Scientist: A loop tyrosine stands out on this target, a VOC domain-containing protein, with several side chains of the starting nanobody gathered around it. Both chains are numbered sequentially, without an antibody scheme.

The target is: MSPAMDTLGARERRIDYIEFASADLEASRAFFAQVFGWQFQAYGPDYLAFNDGRLDGGFYRAAAAPPADTGPLVVLYADDLAPVLEQFAAAGGQIVKPVFGFPGGSRFHFREPGGTTLAVWSERSV

The starting nanobody is: QVQLQESGGGLVQPGGSLRLSCAASGTRSGFRHMGWYRQAPGKERELVASIVSIDFTYYAESVEGRFTISRDNVKNTLYLQMNSLKPEDTAMYYCRDVFSGSWGQGTQVTVSS

This is the structural model for those sequences.
Amino acid sequence: MSPAMDTLGARERRIDYIEFASADLEASRAFFAQVFGWQFQAYGPDYLAFNDGRLDGGFYRAAAAPPADTGPLVVLYADDLAPVLEQFAAAGGQIVKPVFGFPGGSRFHFREPGGTTLAVWSERSV
Amino acid sequence: QVQLQESGGGLVQPGGSLRLSCAASGTRSGFRHMGWYRQAPGKERELVASIVSIDFTYYAESVEGRFTISRDNVKNTLYLQMNSLKPEDTAMYYCRDVFSGSWGQGTQVTVSS
């Protein structure tokens, strides 16, 4: 893959930054670093910036976990869900919807330790 | 590849001002998570100021109210305006793109009477 991604030109009118509320910033950091390899930078005790290799974002401290099915669903991609699932419980993730199939692949939903629900999908069927 | 070049350091009296510049190329986040760090002799590098998110910047407590980080996207340059300088601000100042891990070569700031 060439470094042809022009992040300045490709940003126009696209999703450019995502922020999550977290009831436990260190637990969120550890989970996403362990399972998905995200990089983190703290800015004071109440904010963590992250980069997932494609997108910048942040976690901010919240007093309570977000309600389970509120807000947009962020869906991550993995080539194979099995290795991700093997790492999941040890890292503090909670499966909310077990793996299910659909014509384009498979997906599961989870709650990360800071309280946000996300999903992971794969082009692989199960 | 991110390339960073600092300039604008020098010798200044207490209470004086300096403006540091960081010429940048290849940045991926439009100066987000870019910042200024400093290193005094015998100490570790410390974060001084950073552009953090789309709506705010971060400053270390020791410089808040005296230093201002800013950017000029036309010139591809990150700035640090340093006012009310104190001897404790004496250090080598570095520009960094946090998530690429890139550093500039540094520019010396010396505050002495």

Colleague: That is the target's Tyr43. The binder also meets Tyr17, the charged Arg11, Asp16 and Asp56, and a strand surface around Gln41. All structures and outcomes here are computed, not measured.

Scientist: What comes of changing the binder's CDR1, phenylalanine 31 to tyrosine, arginine 32 to tyrosine and histidine 33 to asparagine?

Colleague: The trio is predicted to strengthen binding and becomes the running best. Position 31, previously without steady contact, now rests against the target's Arg11 and hydrogen bonds to Thr7's backbone and, through its own backbone, to Asp56. Arg32 formed salt bridges with Asp16 and Asp56 but sat near the like-charged Arg11; neutral Tyr32 hydrogen bonds to both Arg11 and Asp16, plausibly easing that repulsion. Position 33 trades contact with Tyr17 and Asp56 for a hydrogen bond to Tyr43, which the binder's Phe56 now touches too. No single change can take the credit.

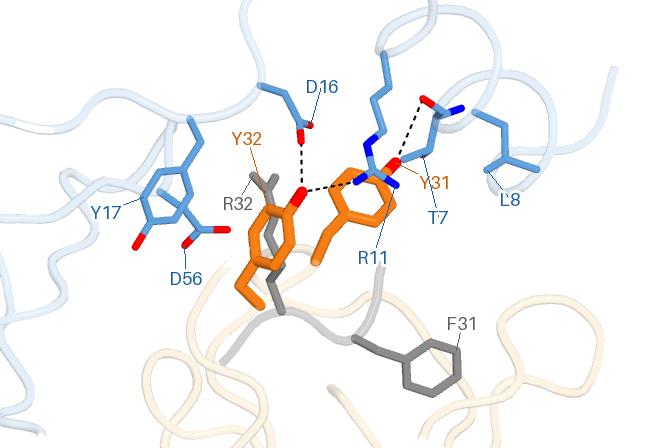
Arginine 32 to tyrosine and phenylalanine 31 to tyrosine near Thr7, Arg11 and Asp16, with old side chains gray, new ones orange and target residues blue. In every panel, a dashed line is a polar contact in that particular model; the discussion ignores those that don't recur across predictions.

Scientist: And in CDR3, phenylalanine 99 to tyrosine?

Colleague: Predicted affinity is far lower. Phe99 lies across the target's Gln39 to Gln41 and Ala49 to Asn51, whereas the tyrosine version cannot be placed reliably. Perhaps that surface has no room or partner for a hydroxyl.

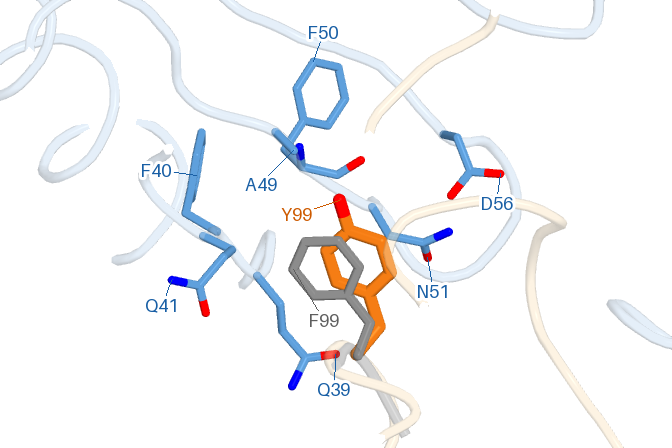
Phenylalanine 99 to tyrosine beside Gln39, Phe40, Gln41 and Phe50.

Scientist: How about valine 52 to threonine, phenylalanine 56 to tyrosine and phenylalanine 99 to threonine?

Colleague: That design scores far below the running best, with no dependable arrangement. The binder's Val52 and Phe56 in CDR2 both nestle against the target's Tyr43 and Tyr47. Each change adds polarity at a nonpolar side chain, and position 99 loses its ring, so any could be responsible.

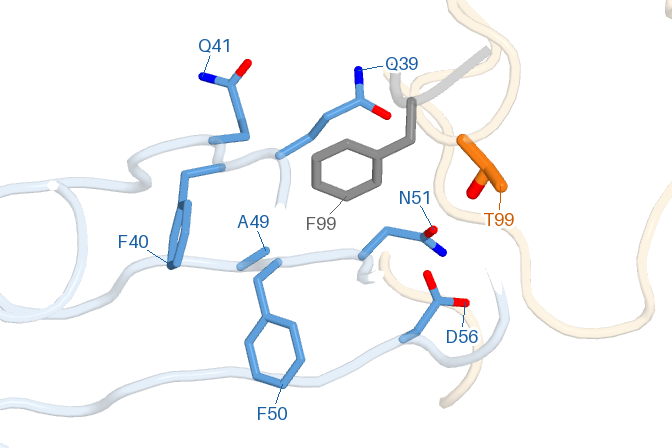
Phenylalanine 99 to threonine, laid onto the earlier pose, near Gln41 and Phe50.

Scientist: What about valine 52 to leucine alone?

Colleague: It is predicted to impair binding severely, leaving the complex uncertain. Leucine is still hydrophobic, so the spot against the target's Tyr43 and Tyr47 probably needs valine's compact shape.

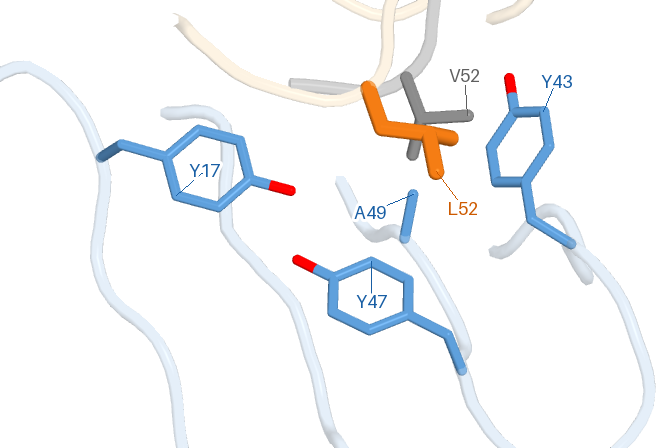
Valine 52 to leucine among Tyr17, Tyr43, Tyr47 and Ala49.

Scientist: Serine 29 to aspartate, tyrosine 58 to phenylalanine and phenylalanine 99 to proline?

Colleague: Together they rank much lower, without a trustworthy placement. Ser29 in CDR1 only grazes the target's Asn51, and Tyr58 in CDR2 leans on Tyr43. Losing Phe99's broad contact is a plausible cause, though it isn't isolated.

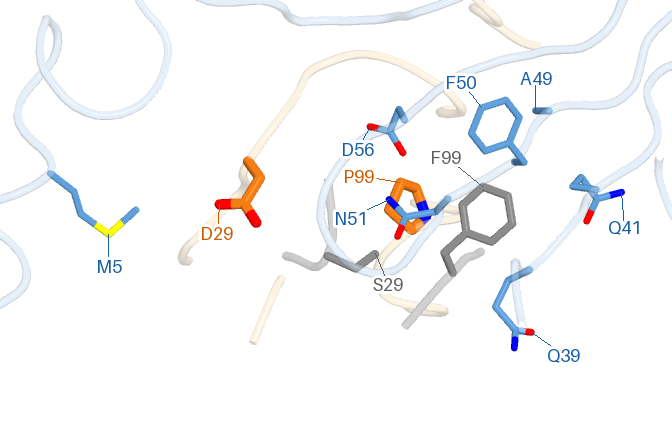
Phenylalanine 99 to proline and serine 29 to aspartate near Gln41, Phe50 and Asn51.

Scientist: Does glycine 30 to glutamate in CDR1 matter?

Colleague: Predicted affinity is essentially unchanged, so glycine stays. It skims the target's Asp56, while glutamate finds no lasting partner. The binder's Tyr31 loses its backbone hydrogen bond to Asp56 at little apparent cost.

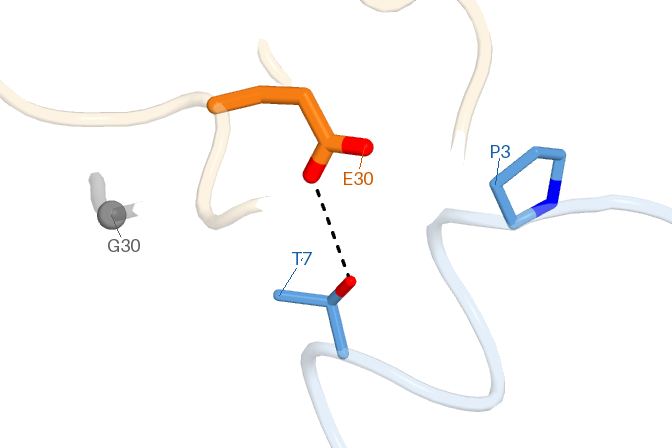
Glycine 30 to glutamate near Pro3 and Thr7, with the old binder laid onto the new pose.

Scientist: Take serine 53 to tyrosine, tyrosine 58 to arginine and arginine 96 to glycine.

Colleague: These are predicted to weaken binding greatly, and no clear binding mode emerges. Ser53 in CDR2 sits against the target's Tyr17, Tyr58 against Tyr43, and Arg96 in CDR3 just brushes Gln41. Crowding at 53, a lost ring at 58 or a loosened CDR3 could each contribute.

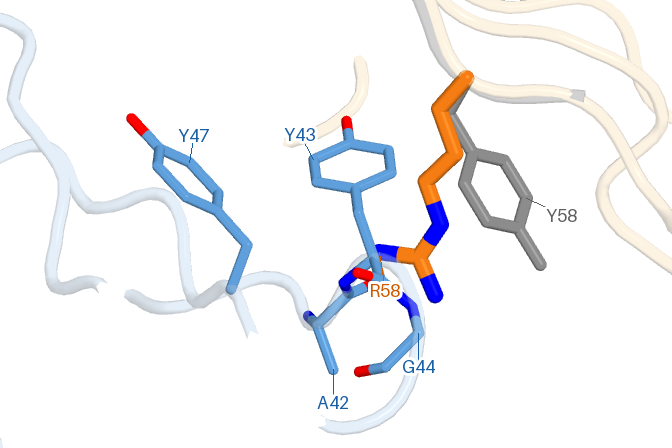
Tyrosine 58 to arginine, laid onto the earlier pose, near Tyr43 and Tyr47.

Scientist: What does isoleucine 54 to proline do in CDR2?

Colleague: It ranks higher and is carried forward. In the preceding running best, Ile54 hardly reaches the target's Asp16. Proline settles against Tyr17, and the binder's Val52 gains a backbone hydrogen bond to that residue. Proline's rigid ring may both suit the aromatic surface and steady the loop.

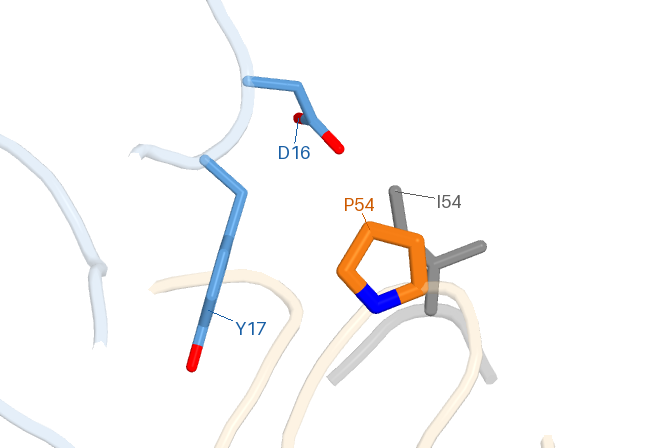
Isoleucine 54 to proline beside Asp16 and Tyr17.

Scientist: And valine 98 to asparagine in CDR3?

Colleague: It scores well below the running best. Asparagine keeps valine's contact with the target's Gln41 and adds a hydrogen bond to Tyr43, against which the binder's Asn33 now also rests. The contacts don't explain the drop; stripping water from a polar amide may cost more than it returns.

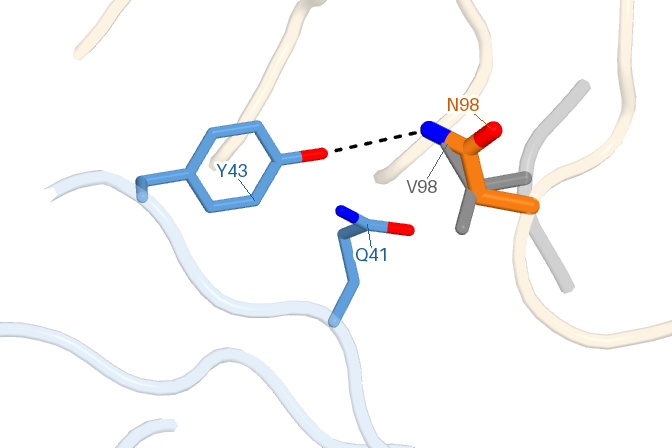
Valine 98 to asparagine beside Gln41 and Tyr43.

Scientist: Serine 53 to glutamate?

Colleague: Predicted affinity is much lower, and the binder's position becomes uncertain. Serine fits against the target's Tyr17, whereas glutamate would bring bulk and negative charge near Asp16 and Glu19, possibly clashing or repelling.

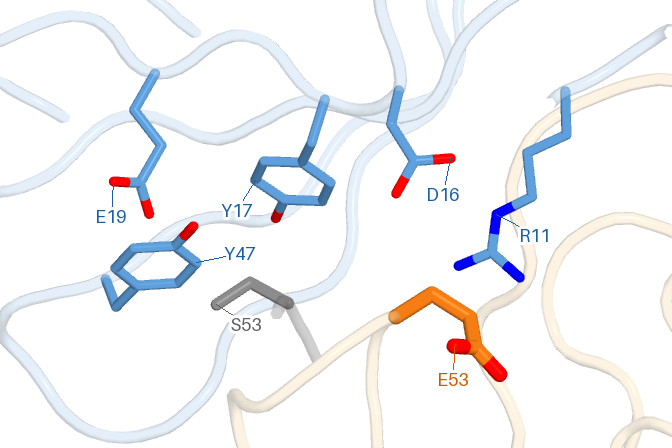
Serine 53 to glutamate, laid onto the earlier pose, near Asp16, Tyr17 and Glu19.

Scientist: What about serine 53 to proline?

Colleague: This is predicted to weaken binding sharply. Proline still touches the target's Tyr17, but the binder's Tyr32 loses contact with that residue and Val52 loses its backbone hydrogen bond to it. Adjacent prolines may distort the loop, suggesting that position 53 needs to be both small and adaptable.

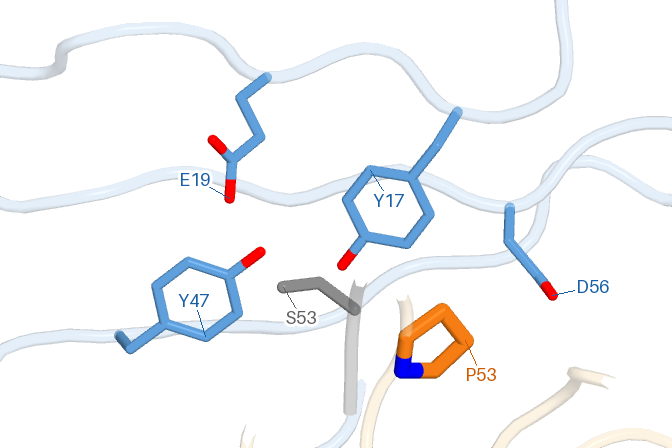
Serine 53 to proline near Tyr17, Glu19 and Tyr47.

Scientist: How do serine 50 to phenylalanine and aspartate 55 to threonine fare in CDR2?

Colleague: The pair is predicted to improve binding, giving a new running best. Phe50 gives up serine's hydrogen bond to the target's Tyr43 but lays a ring against it. Thr55 has no steady contact, yet removes a negative charge near Glu19. Either change might outweigh what else goes: framework Leu47's contact with Tyr43 and Val52's backbone bond to Tyr17.

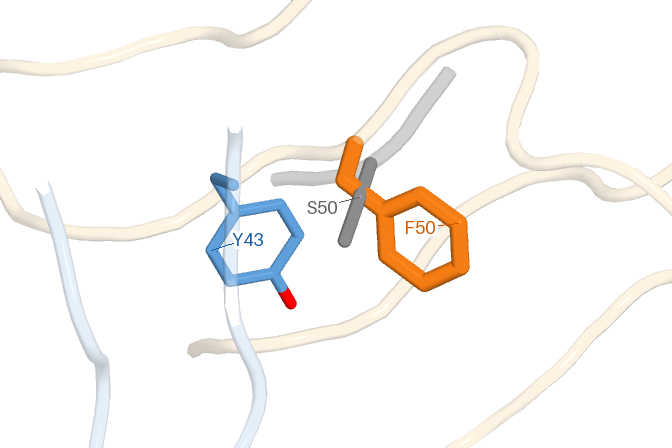
Serine 50 to phenylalanine beside Tyr43.

Scientist: Glycine 101 to asparagine in CDR3?

Colleague: It ranks about level and isn't kept. Neither residue steadily touches the target, which probably explains the indifference.

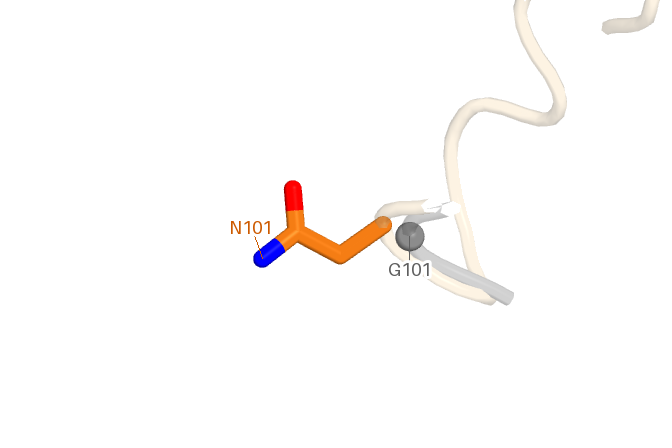
Glycine 101 to asparagine, with no target residue close enough to draw.

Scientist: Consider tyrosine 31 to phenylalanine, valine 52 to isoleucine and valine 98 to methionine.

Colleague: That design ranks far lower, with no reliable fit. Tyr31, against the target's Arg11, loses its hydroxyl, while the valines against Tyr43, Tyr47 and Gln41 grow larger. Crowding at 52 would agree with the leucine result, but the effects can't be separated.

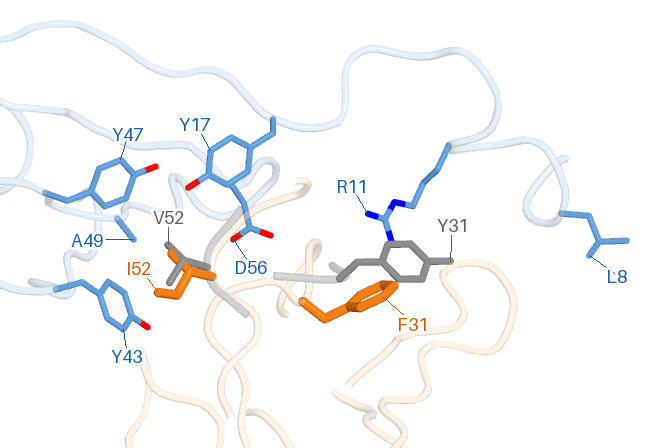
Valine 52 to isoleucine and tyrosine 31 to phenylalanine near Arg11, Tyr43 and Tyr47.

Scientist: And asparagine 33 to tyrosine?

Colleague: Predicted affinity is far lower, and the docking is unresolved. Asn33 hydrogen bonds to the target's Tyr43. Histidine is accommodated here in the starting design, so tyrosine may simply be too long.

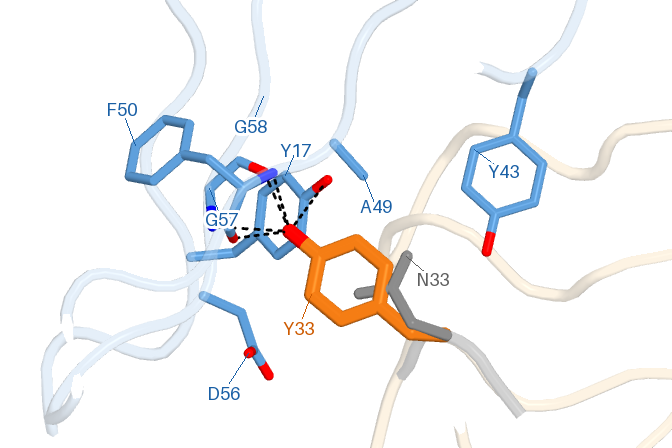
Asparagine 33 to tyrosine among Tyr17, Tyr43, Ala49 and Asp56.

Scientist: What happens with tyrosine 32 to arginine and phenylalanine 99 to leucine?

Colleague: They are predicted to impair binding heavily, and no convincing complex results. Arginine replaces the tyrosine bridging the target's Arg11 and Asp16, possibly restoring repulsion, while leucine lacks Phe99's flat face for the strands. Either could be the cause.

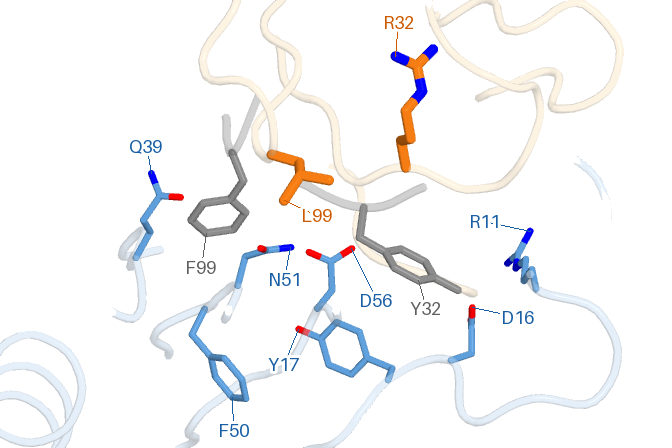
Phenylalanine 99 to leucine and tyrosine 32 to arginine, laid onto the earlier pose, near Arg11, Asp16 and Phe50.

Scientist: Which design is best overall?

Colleague: The one carrying Tyr31, Tyr32, Asn33, Phe50, Pro54 and Thr55. It scores far above the start, with a confidently predicted interface.

Its sequence is: QVQLQESGGGLVQPGGSLRLSCAASGTRSGYYNMGWYRQAPGKERELVAFIVSPTFTYYAESVEGRFTISRDNVKNTLYLQMNSLKPEDTAMYYCRDVFSGSWGQGTQVTVSS

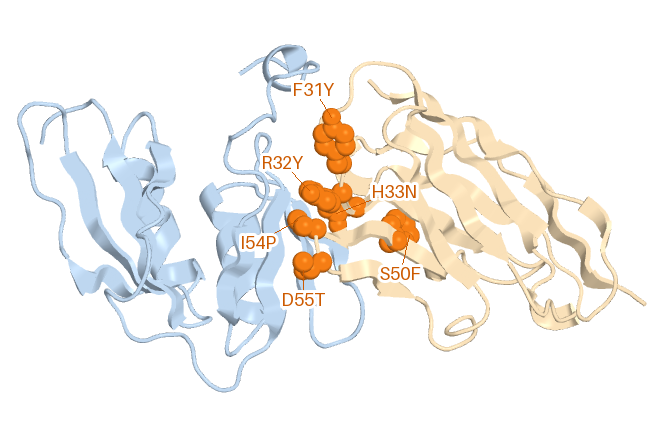
The final complex, target pale blue and binder pale orange, with side chains that differ from the start as orange spheres.

Scientist: So what does this target want from a binder?

Colleague: The predictions favor surrounding the target's Tyr43 with binder aromatics at 50, 56 and 58, a compact Val52 and a hydrogen-bonding Asn33. The target's Tyr17 suits a small Ser53 followed by Pro54. Its mixed charges at Arg11 and Asp16 suit neutral tyrosines at 31 and 32, though these, like Asn33 and Phe50, arrive only in combination. On the strands, they favor the binder's Val98 and Phe99, a ring that every variant here replaces to its cost, although only tyrosine is tried alone.

They argue against extra bulk at 33 and 52, glutamate or proline at 53, asparagine at 98, a hydroxyl at 99 and, more tentatively, like charges near the target's Arg11 or Glu19. Throughout, they appear to favor close fit over simply adding hydrogen bonds.